# Antibody design against a winged helix-turn-helix protein

The target is a winged helix-turn-helix domain-containing protein from the TACK group.

Target sequence: MPRFPSWYIIYQILKGENRVMTEQEIYEKARAIDPMISISDVEKALMKLELNGKIRVYEGSKKGILNVELAEGTSFLTPDEE

Starting antibody Fv, with heavy chain (HC) and light chain (LC) each numbered sequentially: VH: EVQLQQSGPVLVKPGASVKISCKASGYGSKLRGVHWVRQSNGKSLEWIGRIFAVDGETSYKHNFKDKASLTVDKSSSTAYMELHSLTSEDSAVYYCARQQLDYWGQGTTLTVSS VL: QAVVTQESALTTSPGETVTLTCRSSTGAVTTSNNVNWVQEKPDHLFTGLIAGTSNRVPGVPARFSGSLIGDKAALTITGAQTEDEAIYFCALLISDLLVFGGGTKLTVL

Predicted structure:
């Protein structure tokens, strides 16, 4: 079974959910797809996605809890949106 | 809200090494990814490299691979850049910035003089 | 190797719309380049304006917007103000390396 990079799996989850998600929610859904994914893999994937401008990561009203959402204008939005 | 405080100016002789610190504070100050950049005599910005706090993975511009060493202390929310084998050409103002380039440190002036 | 090119200087007046551009030697600028726009004011005061091509950094005035126009990235200031006089840098992610443009000095007269 081919293994996808963790960042790809996480990005697909975010695109499919298309809402603000916590790091823990992302981790739980990612493990359902690839049980070998660790929380460190998630943290690293989020770093790469943020670096590439694909997501926004911020600490919300709850200290220590990271919120994650797709960056505005991601490829998930189609060219014919009006 | 987030503040990046860098260590103070440094005056050293050629051949020396220096270590510049960049401490994050304020709400949302957990360091995750940090870029290091320099600006020589009011010229363009030159990217040096970046580091991920989660595992310390670095990426450097080719000409800085042997010049700079980046580290992060997660417990103190402090990023460090060590510069090696300094020459007068390394005299510049050095900055740290969060990965999104949204918040920048105040800069650290490095002067290398014989 | 990659070179990112900006106008060296532009002059505008209060209330006018001005557009700064950012071009890559490697080809057309796309969202994959994760364009950032950064402002430098006197005393080496650097602040981010735009991240991820078009996402305004929280707290940045709405008159600043980022976009792609043709093969270039663009920073548009709609209704320029005198305090917008500054140097503006773009930064592109190219092959996992961050590359800064030479900066545009914007004068507001």
């Amino acid at each position: 079974m081919p293994r996808f990079p963790s960042w790809y799996i996480i990005y697909q989850i975010l695109k499919g959910e298309n809402r603000v998600m916590t790091e823990q929610e992302i981790y739980e859904k990612a493990r359902a797809i690839d049980p070998m994914i660790s929380i460190s893999d998630v943290e690293k994937a989020l770093m790469k996605l943020e670096l590439n401008g694909k997501i926004r990561v911020y600490e919300g009203s709850k200290k220590g809890i990271l919120n994650v959402e797709l960056a505005e204008g991601t490829s998930f939005l189609t060219p014919d949106e009006e | 809200e987030v503040q990046l405080q860098q260590s103070g100016p440094v005056l050293v002789k050629p051949g020396a090494s220096v270590k510049i610190s960049c401490k994050a504070s304020g709400y949302g100050s957990k360091l995750r990814g940090v870029h290091w950049v320099r600006q020589s005599n009011g010229k363009s910005l030159e990217w040096i490299g970046r580091i991920f706090a989660v595992d310390g993975e670095t990426s450097y511009k080719h000409n800085f691979k042997d010049k700079a060493s980046l580290t992060v202390d997660k417990s103190s929310s402090t990023a460090y850049m060590e510069l090696h084998s300094l020459t007068s050409e390394d005299s510049a103002v050095y900055y740290c910035a969060r990965q999104q380039l949204d918040y920048w440190g105040q800069g650290t002036t490095l002067t290398v003089s014989s | 190797q990659a070179v990112v090119t900006q106008e060296s200087a532009l002059t505008t007046s209060p209330g006018e719309t001005v557009t700064l551009t950012c071009r890559s030697s490697t080809g057309a600028v796309t969202t994959s380049n994760n364009v950032n726009w950064v402002q430098e004011k006197p005393d080496h005061l650097f602040t981010g304006l735009i991240a991820g091509t078009s996402n305004r950094v929280p707290g940045v005035p709405a008159r600043f917007s980022g976009s792609l126009i043709g093969d270039k990235a663009a920073l548009t200031i709609t209704g320029a103000q005198t305090e917008d006089e500054a140097i503006y840098f773009c930064a592109l992610l190219i092959s996992d390396l961050l590359v800064f443009g030479g900066g545009t000095k914007l004068t507001v007269l």

All structures and binding outcomes here are computed predictions, not laboratory measurements.

## The interface rim and HC CDR3

Does HC Y27S weaken the interaction with the target? No, the predicted interaction is essentially unaffected, and the starting design remains the running best. Tyrosine hydrogen-bonds to the backbone of target G60, whereas serine only grazes target E59. New contacts elsewhere, including HC V54 against target S40, may offset the loss.

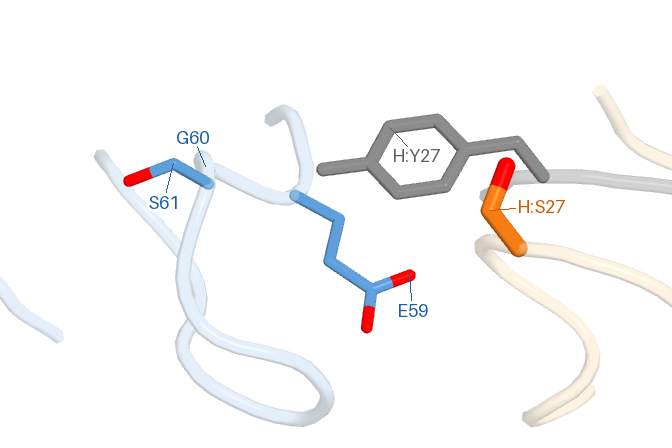
HC Y27S near target E59, G60 and S61, with the old side chain gray, the new one orange and target residues blue. In every panel, a dashed line is a polar contact in that particular model; the text counts only contacts that most of the models share.

Is the mutant with LC T31S and LC N55D a weaker or stronger partner? Apparently neither, by prediction, so both substitutions are dropped. LC position 31 stays marginal. The aspartate gains a salt bridge to target R56 but sits near the like charge of target E72, so attraction and repulsion may cancel.

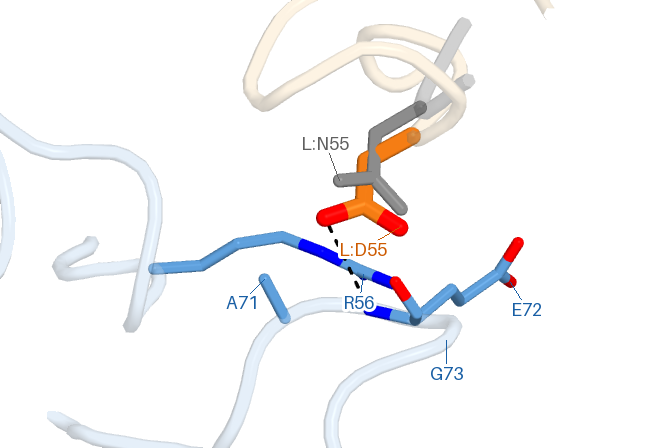
LC N55D beside target R56, A71 and E72.

Is HC Q100Y with LC G52F an improvement or a regression over the running best? A large predicted regression, and the pair is discarded. HC Q100 rests against target E50, while LC G52 has no stable contact. The mutant cannot be placed reliably on the target. Crowding by the added rings is plausible, but neither substitution can be singled out.

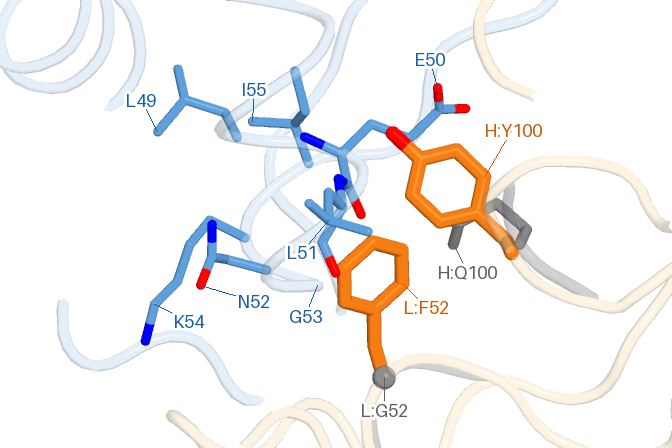
HC Q100Y and LC G52F, overlaid on the earlier design's pose, near target L49 through I55.

Does LC N55D with LC D96Y weaken the interaction? Yes, it weakens the modelled interaction, and neither is kept. LC position 55 gives up its packing and backbone hydrogen bond with target E72 and lies against target R56 and A71. LC position 96 has no lasting contact before or after, and the cost cannot be assigned to either substitution alone.

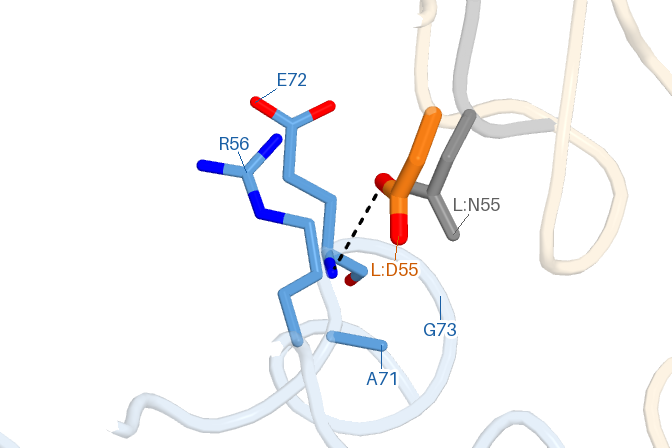
LC N55D among target R56, A71, E72 and G73.

## HC CDR1 and LC CDR3

Is the HC G33L mutant a weaker or stronger partner? Stronger, the prediction suggests, and it becomes the running best. Glycine scarcely reaches target M47, whereas leucine packs against target M47 and L51, probably filling space over this hydrophobic patch. HC K30 also gains a salt bridge to target E43, although HC Q99, HC Q100 and LC N34 lose some packing.

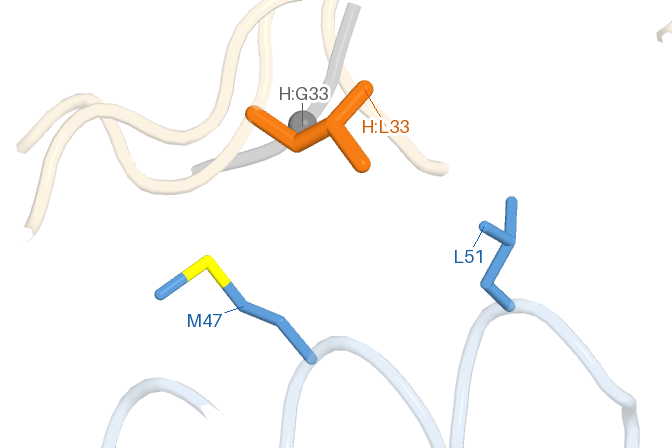
HC G33L beside target M47 and L51.

Is HC Y27S with LC L98T an improvement or a regression? A computed improvement, so both join the running best. Serine gives up tyrosine's contacts with target G60 and K63 and only brushes target E59, while LC position 98 has no steady contact either way. HC Q100 regains packing against target E50 but loses hydrogen bonds. These contacts do not explain the gain. HC Y27S alone is neutral in the starting design, so LC L98T, the presence of HC L33, or the combination may matter.

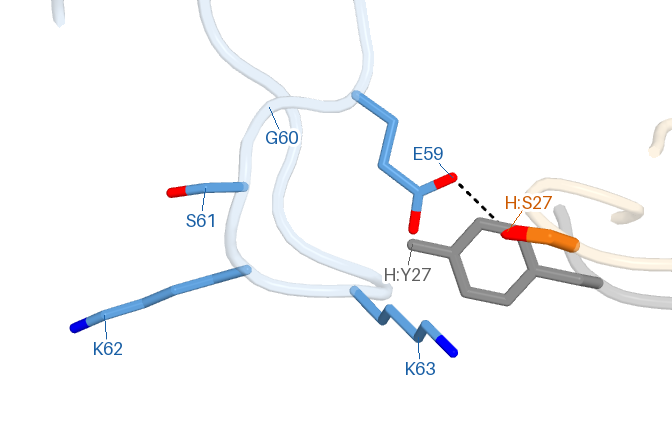
HC Y27S alongside target E59 through K63.

## LC CDR2 and HC CDR3

Does LC R56K weaken the interaction? No, predicted binding hardly moves, and arginine stays. The substitution preserves the positive charge, and neither side chain holds a contact with the target.

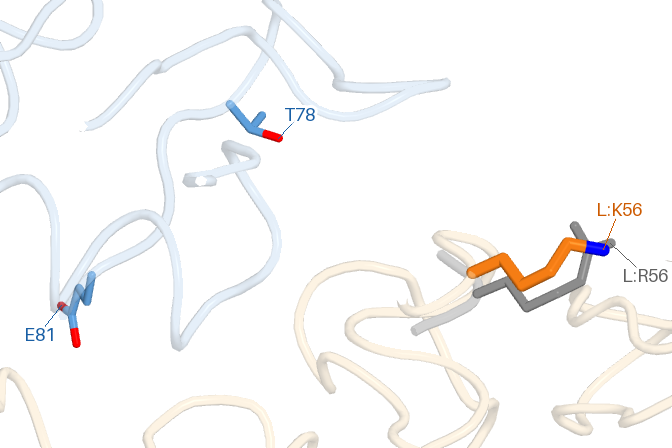
LC R56K with target T78 and E81.

Is the HC Q100E mutant a weaker or stronger partner? Far weaker, by prediction, so glutamine stays. Neutral glutamine lies against target E50. Glutamate has nearly the same shape but brings a negative charge up to that acidic residue, making repulsion the likely cause.

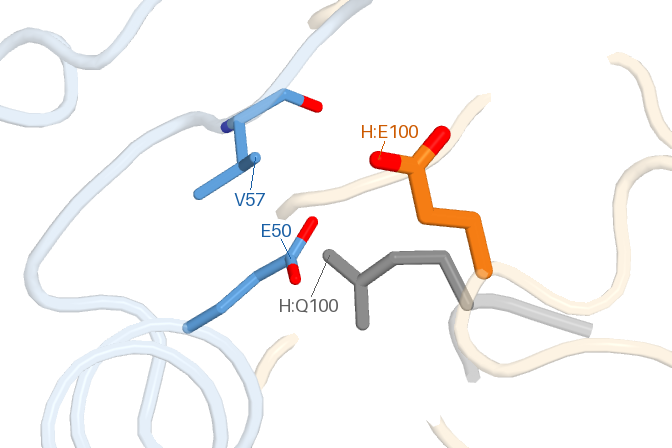
HC Q100E beside target E50 and V57.

Is LC R56N an improvement or a regression over the running best? Neither; its computed binding is on par, and it is set aside. Asparagine removes the charge and shortens the side chain, but like arginine it forms no persistent target contact.

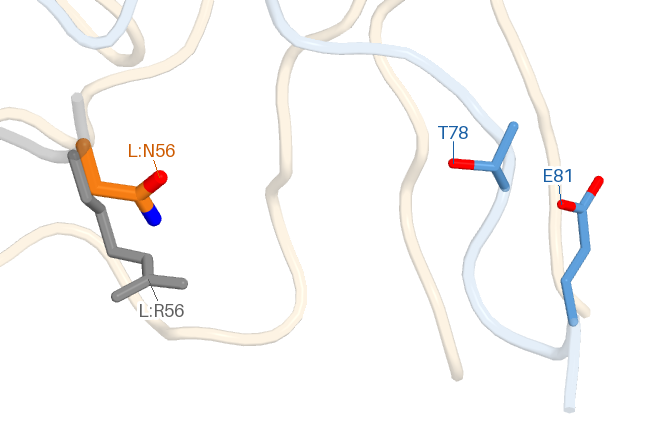
LC R56N with target T78 and E81.

Does LC R56H weaken the interaction? No, the modelled interaction is much the same, and the running best stands. Histidine also finds no stable partner on the target, which probably explains why a ring does as well here as arginine, lysine or asparagine.

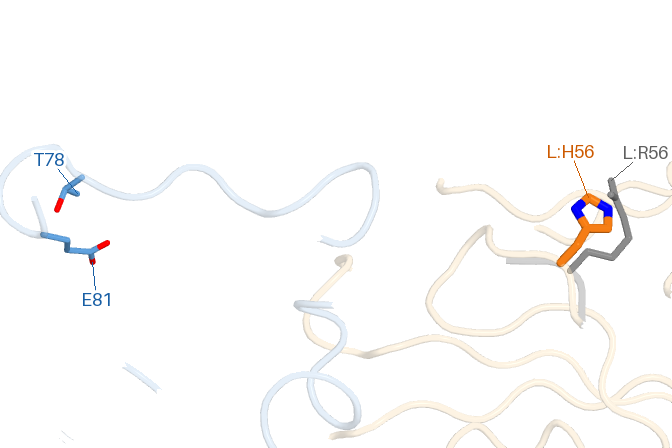
LC R56H with target T78 and E81.

## HC CDR2 along the target helix

Is the HC F52I mutant a weaker or stronger partner? Stronger, it appears from the prediction, and it becomes the running best. Phenylalanine lies against target K44, K48 and L51. Isoleucine keeps both lysines and trades target L51 for M47. HC E57 gains a salt bridge to target K48, although that lysine also comes near the positive HC R50. The smaller side chain may let the loop settle better against the helix.

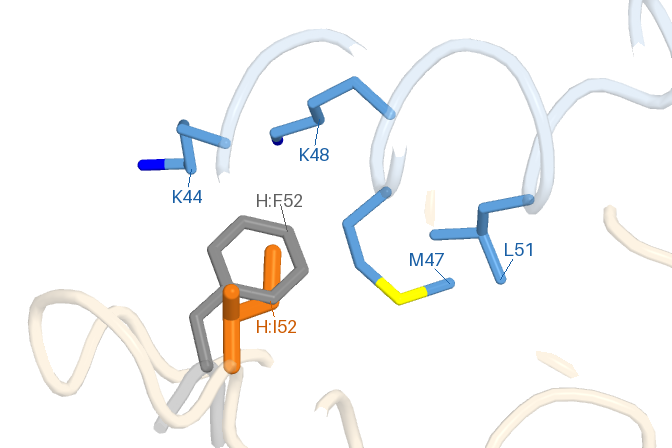
HC F52I among target K44, M47, K48 and L51.

Is HC V54I an improvement or a regression? A large regression in predicted binding, so valine stays. Both side chains contact target S40, E43 and K44, so the contacts alone do not explain the drop. The site may be too snug for an extra carbon.

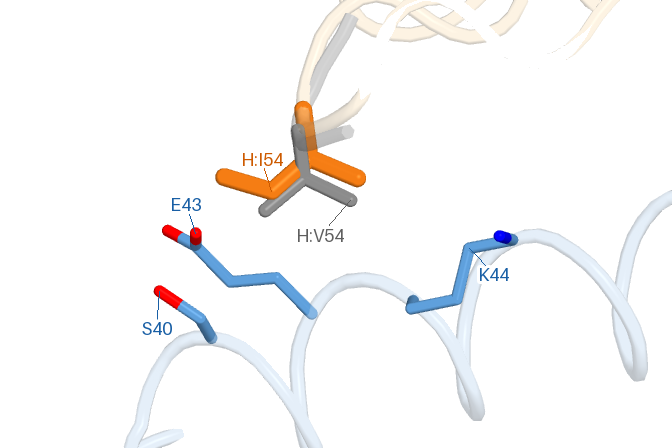
HC V54I beside target S40, E43 and K44.

Does HC D55L weaken the interaction? Yes, it greatly weakens the predicted interaction and is rejected. Aspartate sits against target K44 and forms a salt bridge with it, while the leucine mutant yields no dependable bound arrangement. Leucine cannot pair with the lysine's charge, which is a likely reason for the loss.

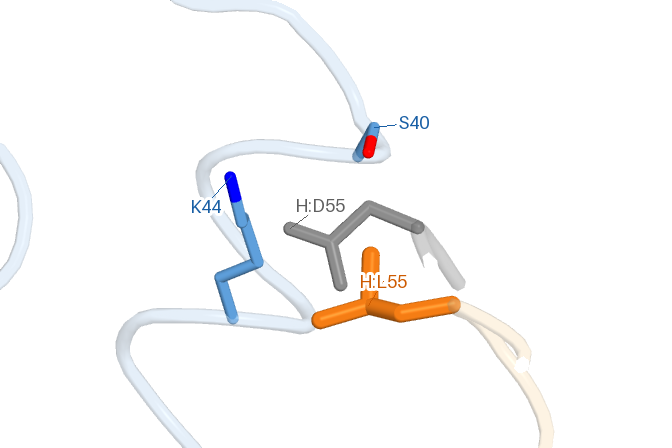
HC D55L near target S40 and K44.

## The LC side of the interface

Is the LC S54D mutant a weaker or stronger partner? Apparently neither, as modelled, and serine stays. Serine only skims target E72. Aspartate forms a salt bridge with target R56, and HC R98 gains one with target E59, but the new negative charge near target E72 may cancel the benefit.

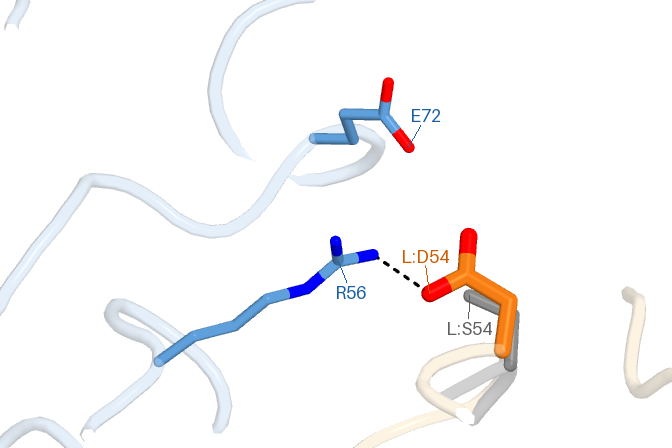
LC S54D beside target R56 and E72.

Is LC T31I an improvement or a regression? Neither; predicted binding is level with the running best, which keeps threonine. Threonine lightly touches target N52 and G53, and isoleucine adds equally faint contact with target E72 and T74. The position seems too peripheral for added hydrophobic bulk to matter.

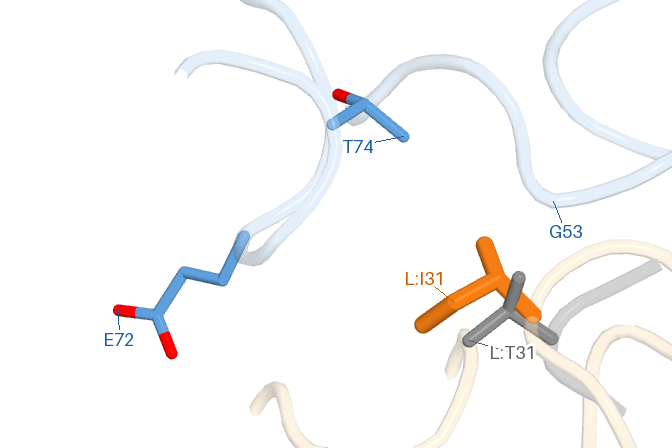
LC T31I near target G53, E72 and T74.

Does LC L93V weaken the interaction? No, computed binding is essentially unchanged, and leucine is retained. Leucine rests on target L51 and N52, while the shorter valine reaches only L51. This suggests that the contact with target N52 contributes little.

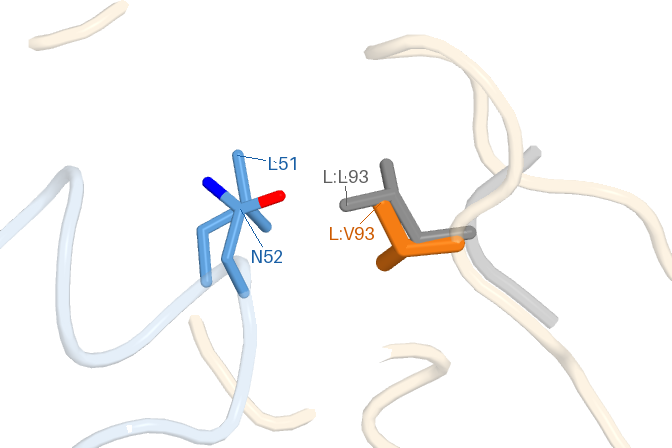
LC L93V beside target L51 and N52.

## The whole interface

The best design overall carries HC Y27S, HC G33L, HC F52I and LC L98T, and is predicted to bind far better than the start.

Final sequence: VH: EVQLQQSGPVLVKPGASVKISCKASGSGSKLRLVHWVRQSNGKSLEWIGRIIAVDGETSYKHNFKDKASLTVDKSSSTAYMELHSLTSEDSAVYYCARQQLDYWGQGTTLTVSS VL: QAVVTQESALTTSPGETVTLTCRSSTGAVTTSNNVNWVQEKPDHLFTGLIAGTSNRVPGVPARFSGSLIGDKAALTITGAQTEDEAIYFCALLISDLTVFGGGTKLTVL

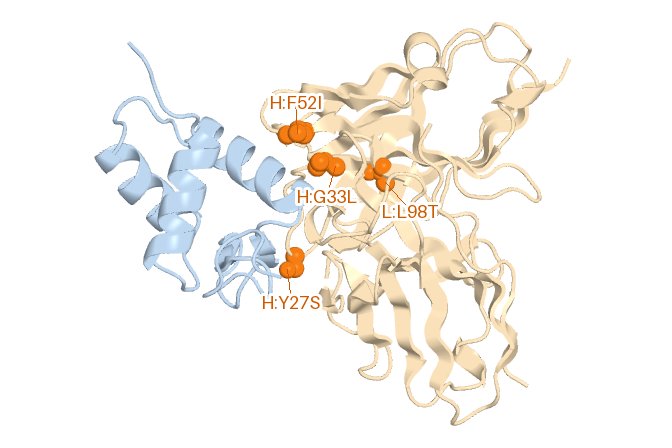
The final complex, with the target pale blue, the binder pale orange and side chains that differ from the start as orange spheres.

The predictions favor a binder whose HC loops cover the target helix from S40 to N52. At the center, they prefer aliphatic side chains: leucine at HC 33 against target M47 and L51, and isoleucine at HC 52 against target K44, M47 and K48. Size appears to matter at HC 54, where valine does far better than isoleucine.

Complementary charges surround this core in the favored model. HC D55 pairs with target K44, HC E57 with target K44 and K48, HC K30 with target E43, and HC R32 with target E50. Of these binder residues, only HC D55 is tested by substitution. At HC 100, next to target E50, neutral glutamine is preferred to an acid.

On the LC side, LC N34 and LC L93 meet target L51. The single substitutions tried at LC 31, 54, 56 and 93 change predicted binding little, and reaching target R56 with an aspartate brings no net gain, perhaps because target E72 is so close.

The predictions argue against a negative charge at HC 100, extra bulk at HC 54 and a hydrophobic replacement for HC D55. They also disfavor aromatic rings at HC 100 and LC 52 together, and LC N55D combined with LC D96Y.